The target is a HAD family hydrolase from a Planctomycetota bacterium. Its binding site is built mostly from loops, with a hydrophobic patch, a stretch of accessible backbone and several charged side chains.

Target sequence: MAGGKPAFVALDWNGTVVPFFGLEPYLGALEIVADWRSQDLLVFVVSRAGQKTIERDVERTGLLNDGVFGCADKGPILQDLCARYGDGILLGDHPTDLRAACTAGIPFLQAGLEGQPRLSEADGYYREWGEVQLLVEALWGSTP

Starting binder: MKLSKEERKKAYEKIIRRQFERRIRYLRRRGKPVDIEIKEVVVFDNAADAQGYPDDVDRQIYELDDGTYAVVAFRNV

Backbone model:
């Protein structure tokens, strides 16, 4: 797999950044996202939830971001982000996230933070946030 | 014999309520739950209708295998 640096990372919420609304983020999530933004990578939250629901929960955690979207269907949101900013990456835990990423034509890195079985079509899989940076860098083609 | 549209929606409402409750019980067992009260579970024919559910309660949205969408409206108590 080869490619240039993507313009953005889109994040699912439940099972990806937090286990569920109201709970503490997974270890490392906030720090790694802050680091991505310091490197000029845009970060968006895209959740199948009410807009106020997800806005409130993102604000509660302090996750740094460039936009938060509550939606019933992620595909159109991701396509819109690609049209506006260029190529991106989706992080999520569920088969419907894989489908949304496929619809948008972007890689899907699967969060297995609660032991979710790996989807064969996922472009990567991680069991903790500490693993995710190497996967993202591999997609960028920029390895030290 | 096939279920009517209304019967299928009612079946999905029960299934999704059960899945949501199971997730909440799992989180509680791990010592992390907020108290959650489910206000209702409703199935809509399309994403636009599900997205239009009133925004005065918290909502989780599920895309279902038949192309419909379930909304779980809930509240932290």

The binder's first helix covers target Phe20 and reaches target Glu114, while its second strand pairs with the backbone of target Arg48 and Gly50. Every structure and effect on binding described here comes from computation, with nothing measured at the bench. Each variant is compared with the working design, the best one so far.

## Variant 1: positions 30 and 36

Tyrosines in place of the binder's Arg30 and Ile36 are predicted to weaken binding greatly. Arg30 normally forms a salt bridge with target Glu114, and Ile36 rests against target Phe20. The variant cannot be placed reliably on the target, so neither mutation can be singled out.

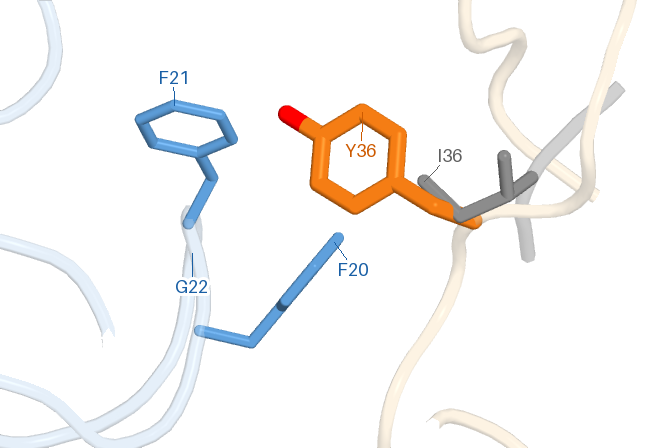
Tyrosine (orange) in place of binder Ile36 (gray), with target Phe20, Phe21 and Gly22 in blue. Dashes in these pictures mark polar contacts in a single prediction; the text follows the consensus of the predictions, so the two can differ.

## Variant 2: positions 30 and 36

With lysines in place of binder Arg30 and Ile36, computed binding goes down sharply. Again no dependable complex emerges. Lysine preserves the charge at 30, but at 36 it puts a charge beside target Phe20, plausibly a poor match.

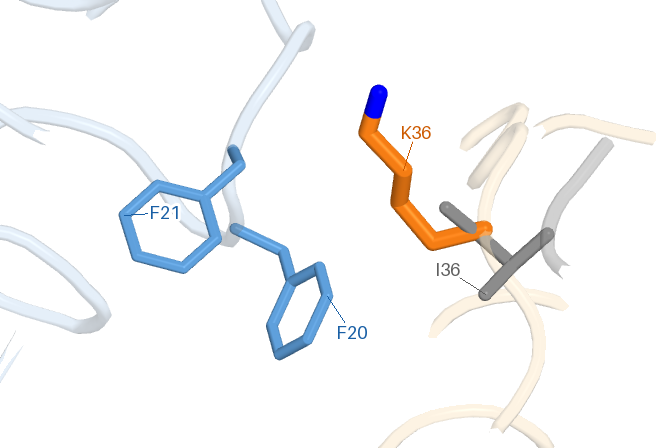
Lysine in place of binder Ile36, with target Phe20 and Phe21.

## Variant 3: positions 24 and 32

Valine in place of binder Ile24 and proline in place of Lys32 leave computed binding about level. Valine still meets target Phe20. Proline only grazes target Leu23, where lysine rested, while binder Leu27 picks up target Pro19. Neither mutation is kept.

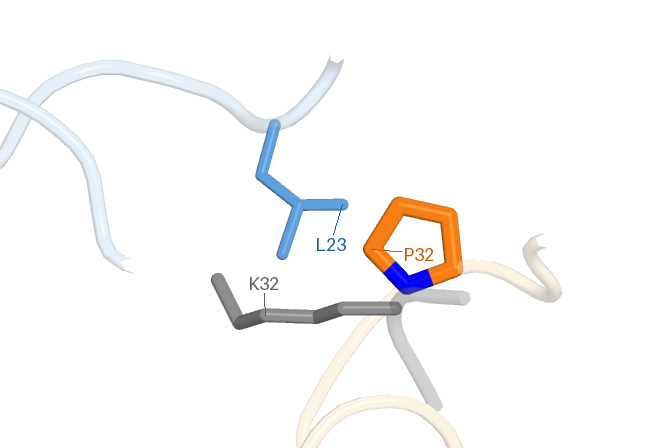
Proline in place of binder Lys32, with target Leu23.

## Variant 4: positions 30 and 47

Histidine in place of binder Arg30, with methionine in place of Ala47, is expected to hurt. Methionine settles against target Ala72, but the bridge to target Glu114 disappears. Binder Gln51 also loses target Cys71 and Ala72, so the larger methionine may be displacing its helical neighbour.

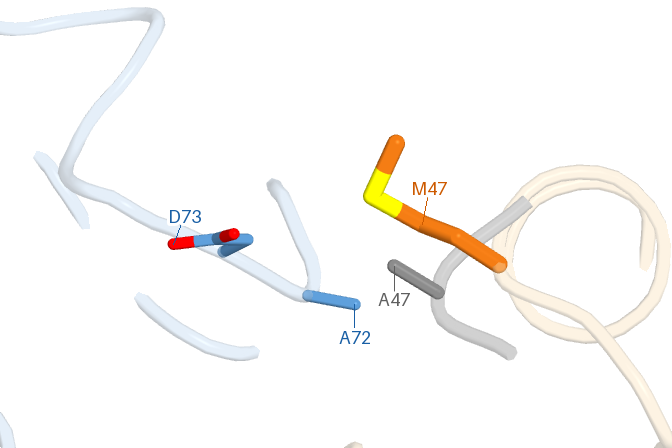
Methionine in place of binder Ala47, with target Ala72 and Asp73.

## Variant 5: positions 30 and 60

Lysine in place of binder Arg30 and glutamate in place of Gln60 are predicted to diminish binding severely. Lysine fails to hold target Glu114. Glutamate keeps the hydrogen bond to target Asn14 but loses the one to target Arg48's backbone, probably because it lacks glutamine's donor group. Binder Ile61 also loses some packing.

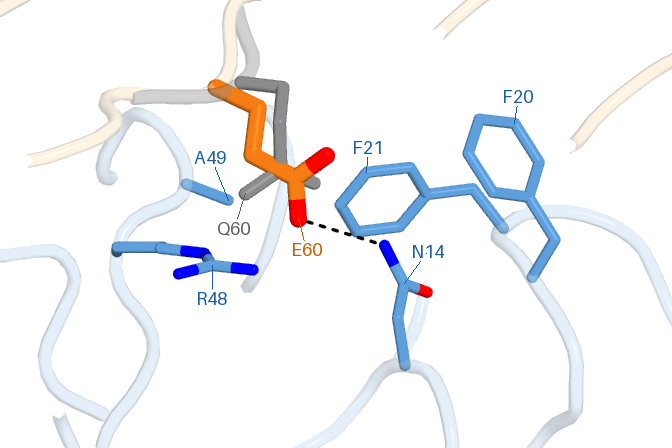
Glutamate in place of binder Gln60, with target Asn14, Arg48 and Ala49.

## Variant 6: positions 51 and 58

A design with arginine in place of Gln51 and serine in place of Asp58 is expected to be a much weaker binder. Gln51 had bonded to the target backbone at Gly70 and Ala72, and Asp58 to target Thr53 and Arg56. The new arrangement is uncertain, though serine cannot reproduce a salt bridge to Arg56.

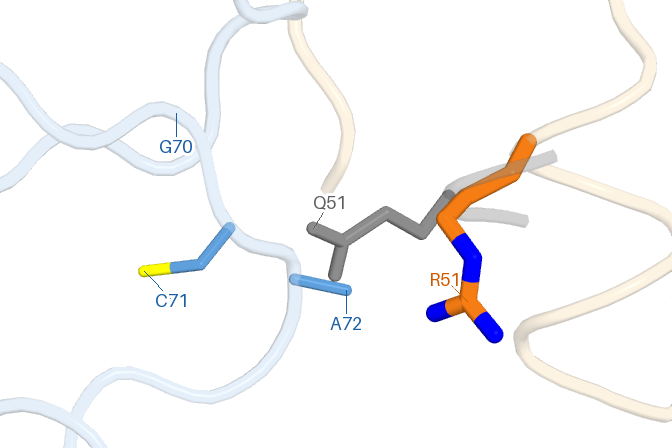
Arginine in place of binder Gln51, with target Gly70, Cys71 and Ala72.

## Variant 7: positions 59 and 63

With glutamate in place of binder Arg59 and glycine in place of Glu63, computed binding goes down steeply. Position 59 retains its backbone bonds to target Gly50 and Thr53. Glycine gives up the salt bridges to target Arg48 and Arg99, and its flexibility may also loosen the pairing strand.

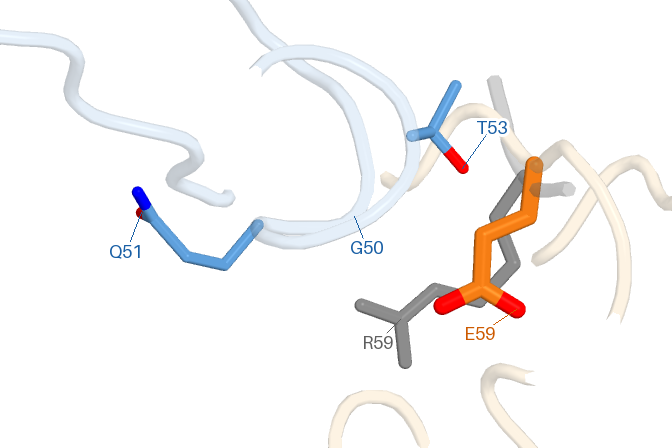
Glutamate in place of binder Arg59, with target Gly50, Gln51 and Thr53.

## Variant 8: positions 58 and 69

Proline in place of binder Asp58 and phenylalanine in place of Tyr69 are predicted to weaken binding greatly. No trustworthy placement results. Phenylalanine retains the ring that lay against target Ala72, whereas proline removes the charge facing target Arg56 and could distort the loop.

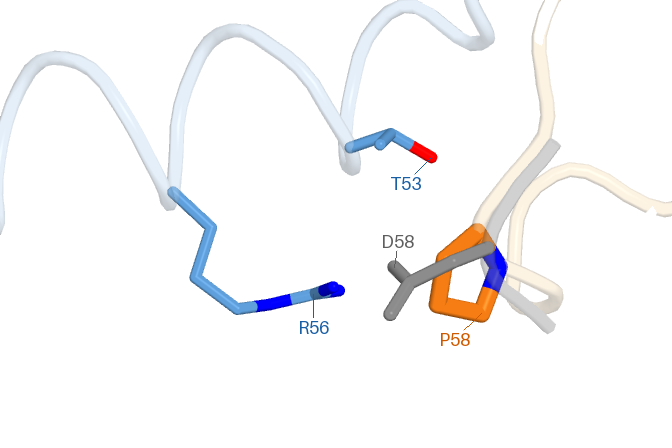
Proline in place of binder Asp58, overlaid on the working design's pose, with target Thr53 and Arg56.

## Variant 9: positions 20 and 60

Tryptophan in place of the binder's Phe20, with tyrosine in place of Gln60, is expected to hurt badly. Tryptophan still touches target Phe20, and tyrosine spreads across target Asn14, Phe21, Arg48 and Ala49. Binder Ile24 and Gln51 lose contacts, however, suggesting that the added bulk shifts the fit elsewhere.

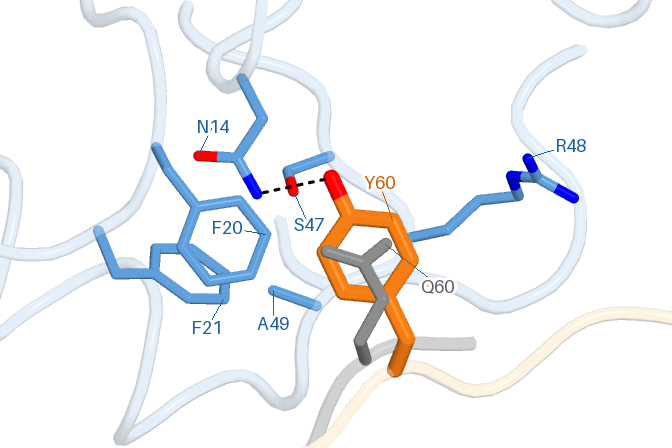
Tyrosine in place of binder Gln60, with target Asn14, Phe21, Arg48 and Ala49.

## Variant 10: positions 30 and 55

Threonine in place of binder Arg30 and lysine in place of Asp55 are predicted to diminish binding sharply. The complex is too uncertain to read. Asp55 had sat against target Lys52, so repulsion between lysines is one possibility, alongside removal of the bridge to target Glu114.

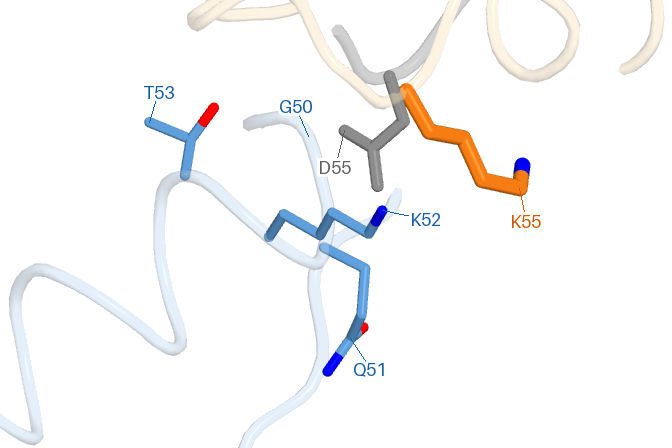
Lysine in place of binder Asp55, overlaid on the working design's pose, with target Gly50 through Thr53.

## Variant 11: positions 30 and 63

With lysine in place of binder Arg30 and serine in place of Glu63, computed binding is essentially unchanged. Both positions lose their salt bridges, but serine hydrogen-bonds to target Arg48 and binder Tyr69 gains a bond to target Asp73. Removing the negative charge near Asp73 may offset the losses. These bridges appear replaceable, although the working design stays as it is.

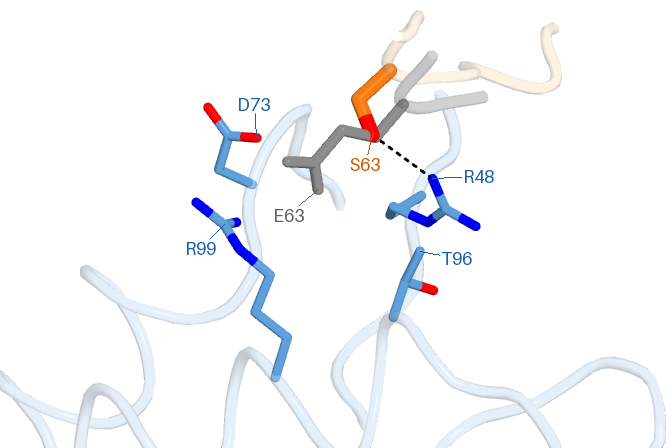
Serine in place of binder Glu63, with target Arg48, Asp73 and Arg99.

## Variant 12: positions 58 and 69

Leucine in place of Asp58 and serine in place of Tyr69 are expected to make a far weaker binder. Its position on the target is unresolved. Leucine cannot make aspartate's polar contacts with target Thr53 and Arg56, and serine offers target Ala72 little surface; either could contribute.

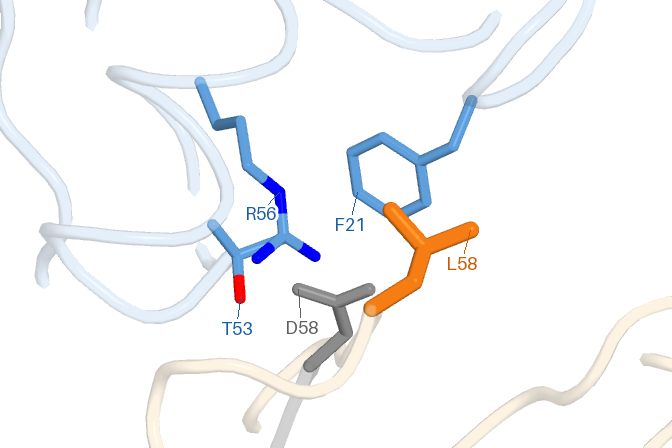
Leucine in place of binder Asp58, with target Phe21, Thr53 and Arg56.

## Variant 13: positions 36 and 61

With glutamate in place of binder Ile36 and valine in place of Ile61, computed binding goes far down. Without a reliable complex, the explanation is tentative: glutamate brings charge to target Phe20, and valine shortens a side chain that spanned target Arg48, Ala49 and Ala72.

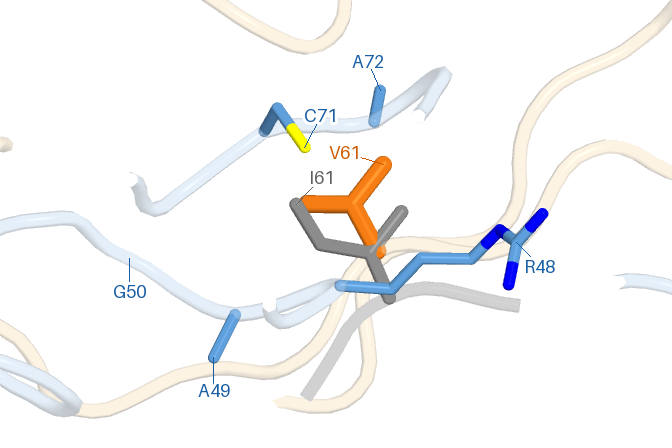
Valine in place of binder Ile61, overlaid on the working design's pose, with target Arg48, Ala49 and Ala72.

## Variant 14: positions 23 and 34

Phenylalanine in place of binder Arg23 and threonine in place of Val34 are predicted to weaken binding severely. No convincing docked arrangement appears. Phenylalanine cannot supply arginine's hydrogen bond to the backbone of target Pro19, and threonine adds polarity near target Leu23, which valine only brushed.

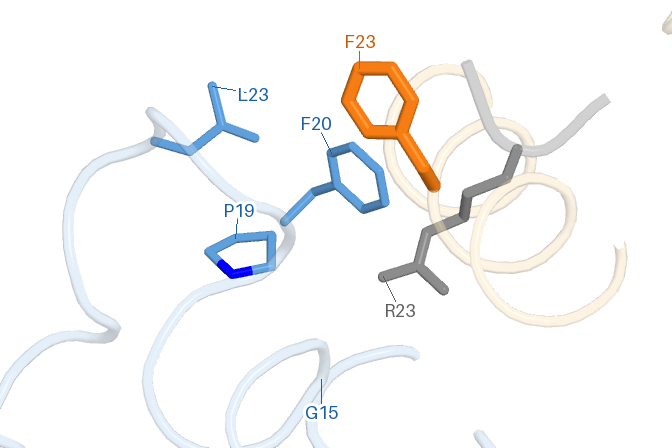
Phenylalanine in place of binder Arg23, with target Pro19, Phe20 and Leu23.

## Variant 15: positions 56 and 59

Glutamate in place of binder Asp56 and serine in place of Arg59 are predicted to strengthen binding. Position 56 makes no lasting target contact either way. Serine preserves the backbone pairing and adds a side-chain hydrogen bond to target Gly50's backbone, a plausible but unisolated source of the gain. Binder Tyr69 also engages target Asp73, while binder Asp55 and Gln60 lose their hydrogen bonds. Both mutations enter the working design.

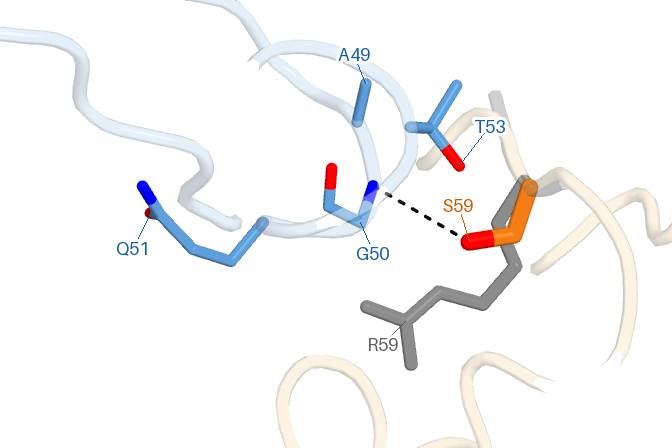
Serine in place of binder Arg59, with target Ala49, Gly50 and Thr53.

## Variant 16: positions 55 and 69

Histidine in place of binder Asp55, with phenylalanine in place of Tyr69, is expected to hurt. Histidine still leans on target Lys52 and phenylalanine on target Ala72, but contact with target Asp73 is gone. The missing hydroxyl could explain this, as could the different chemistry beside Lys52.

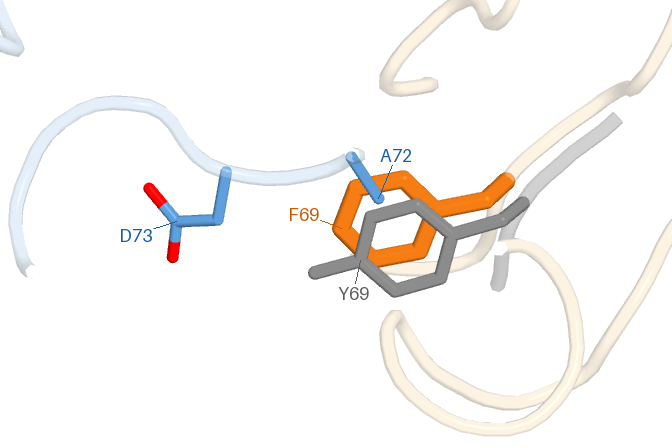
Phenylalanine in place of binder Tyr69, with target Ala72 and Asp73.

## Variant 17: positions 26 and 61

Lysine in place of binder Tyr26 and glutamate in place of Ile61 are predicted to diminish binding greatly. Lysine loses the hydrogen bond to target Glu114's backbone. Glutamate keeps the strand pairing and bonds to target Ala72, but no longer covers target Arg48 and Ala49, a surface that seems to prefer hydrocarbon.

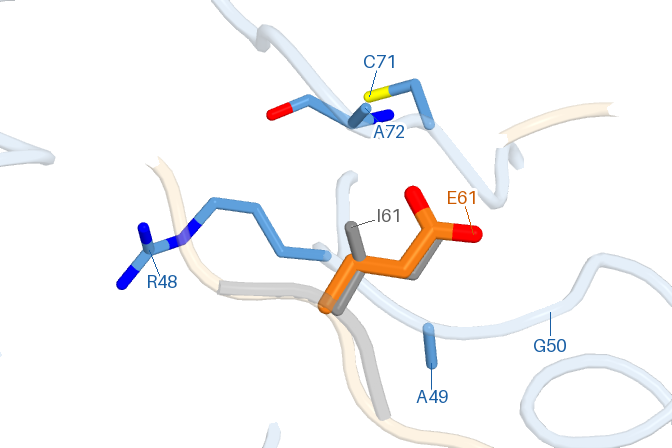
Glutamate in place of binder Ile61, with target Arg48, Ala49 and Ala72.

## Variant 18: positions 20 and 61

With valine in place of binder Phe20 and threonine in place of Ile61, computed binding goes down. Valine falls short of target Phe20. Threonine holds the backbone pairing, but its packing shrinks to target Ala72 alone. Both smaller side chains probably leave useful surface uncovered.

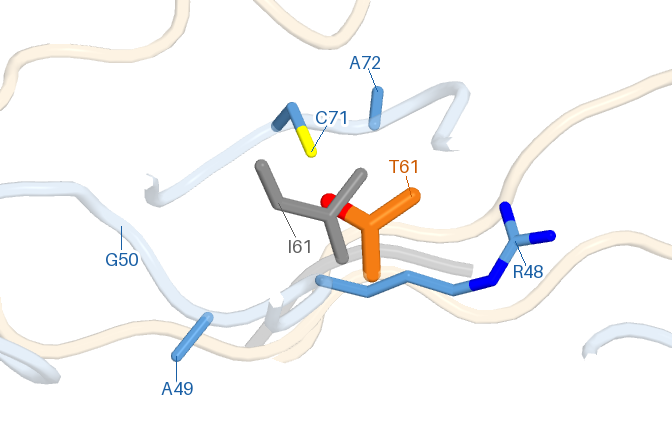
Threonine in place of binder Ile61, with target Arg48, Ala49 and Ala72.

## Variant 19: positions 51 and 55

Aspartate in place of binder Gln51 and alanine in place of Asp55 are predicted to boost binding. Aspartate still touches target Cys71 and bonds to target Ala72's backbone, and alanine stays against target Lys52, so local contacts do not explain the gain. Farther away, binder Leu27 and Arg30 close onto target Glu114, while binder Tyr69 releases target Asp73. Both mutations are kept.

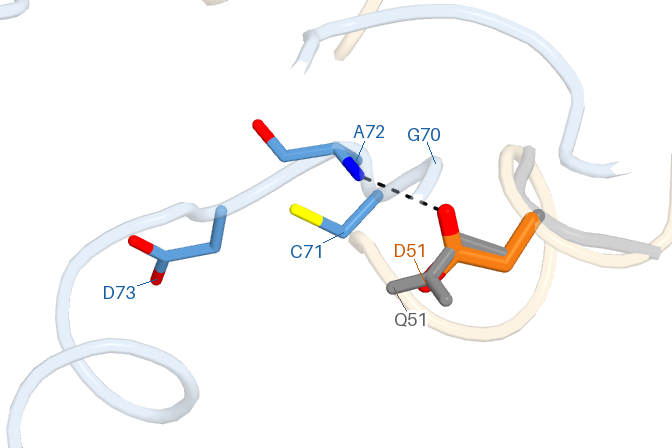
Aspartate in place of binder Gln51, with target Gly70 through Asp73.

## The resulting design

Variant 19 is the best overall, carrying Asp51, Ala55, Glu56 and Ser59. It is expected to be a much stronger binder than the starting design, and its interface is modelled with confidence.

Final sequence: MKLSKEERKKAYEKIIRRQFERRIRYLRRRGKPVDIEIKEVVVFDNAADADGYPAEVDSQIYELDDGTYAVVAFRNV

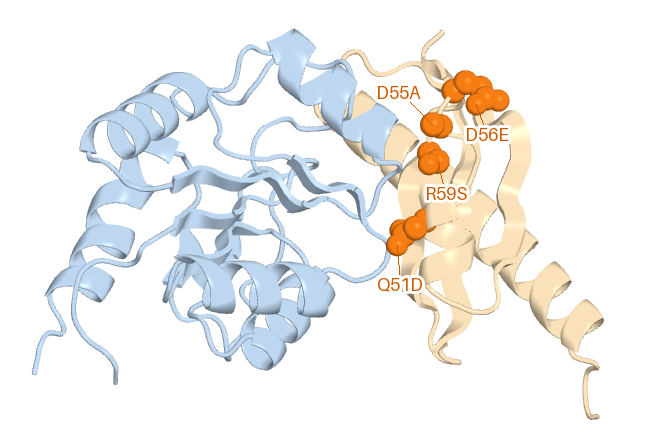
The whole final complex, with the target pale blue, the binder pale orange and side chains that differ from the start as orange spheres.

## What this target wants

Because the mutations come in pairs, preferences at single positions are inferences. The predictions favor a hydrophobic cover for target Phe20, supplied by binder Phe20, Ile24, Leu27, Val34, Ile36 and Phe74, with valine tolerated at 24. They also favor a strand paired with target Arg48 and Gly50, carrying a small hydrogen-bonding serine at 59 and a nonpolar isoleucine at 61.

Around this core, the favored binder has Asp58 facing target Thr53 and Arg56, Asp51 bonding to target Ala72, a small Ala55 beside target Lys52, and Tyr69 against Ala72. Binder Tyr26, Arg30 and Lys32 engage target Glu114, though the salt bridges from binder Arg30 and Glu63 can be traded for other contacts without predicted cost.

The predictions argue against charge or an aromatic ring at binder position 36, smaller or polar residues at 61, and replacing Asp58. Lysine at 55, glutamate or tyrosine at 60, glycine at 63, and the replacements tried for binder Phe20, Arg23, Tyr26 and Tyr69 also accompany weaker computed binding and are best avoided.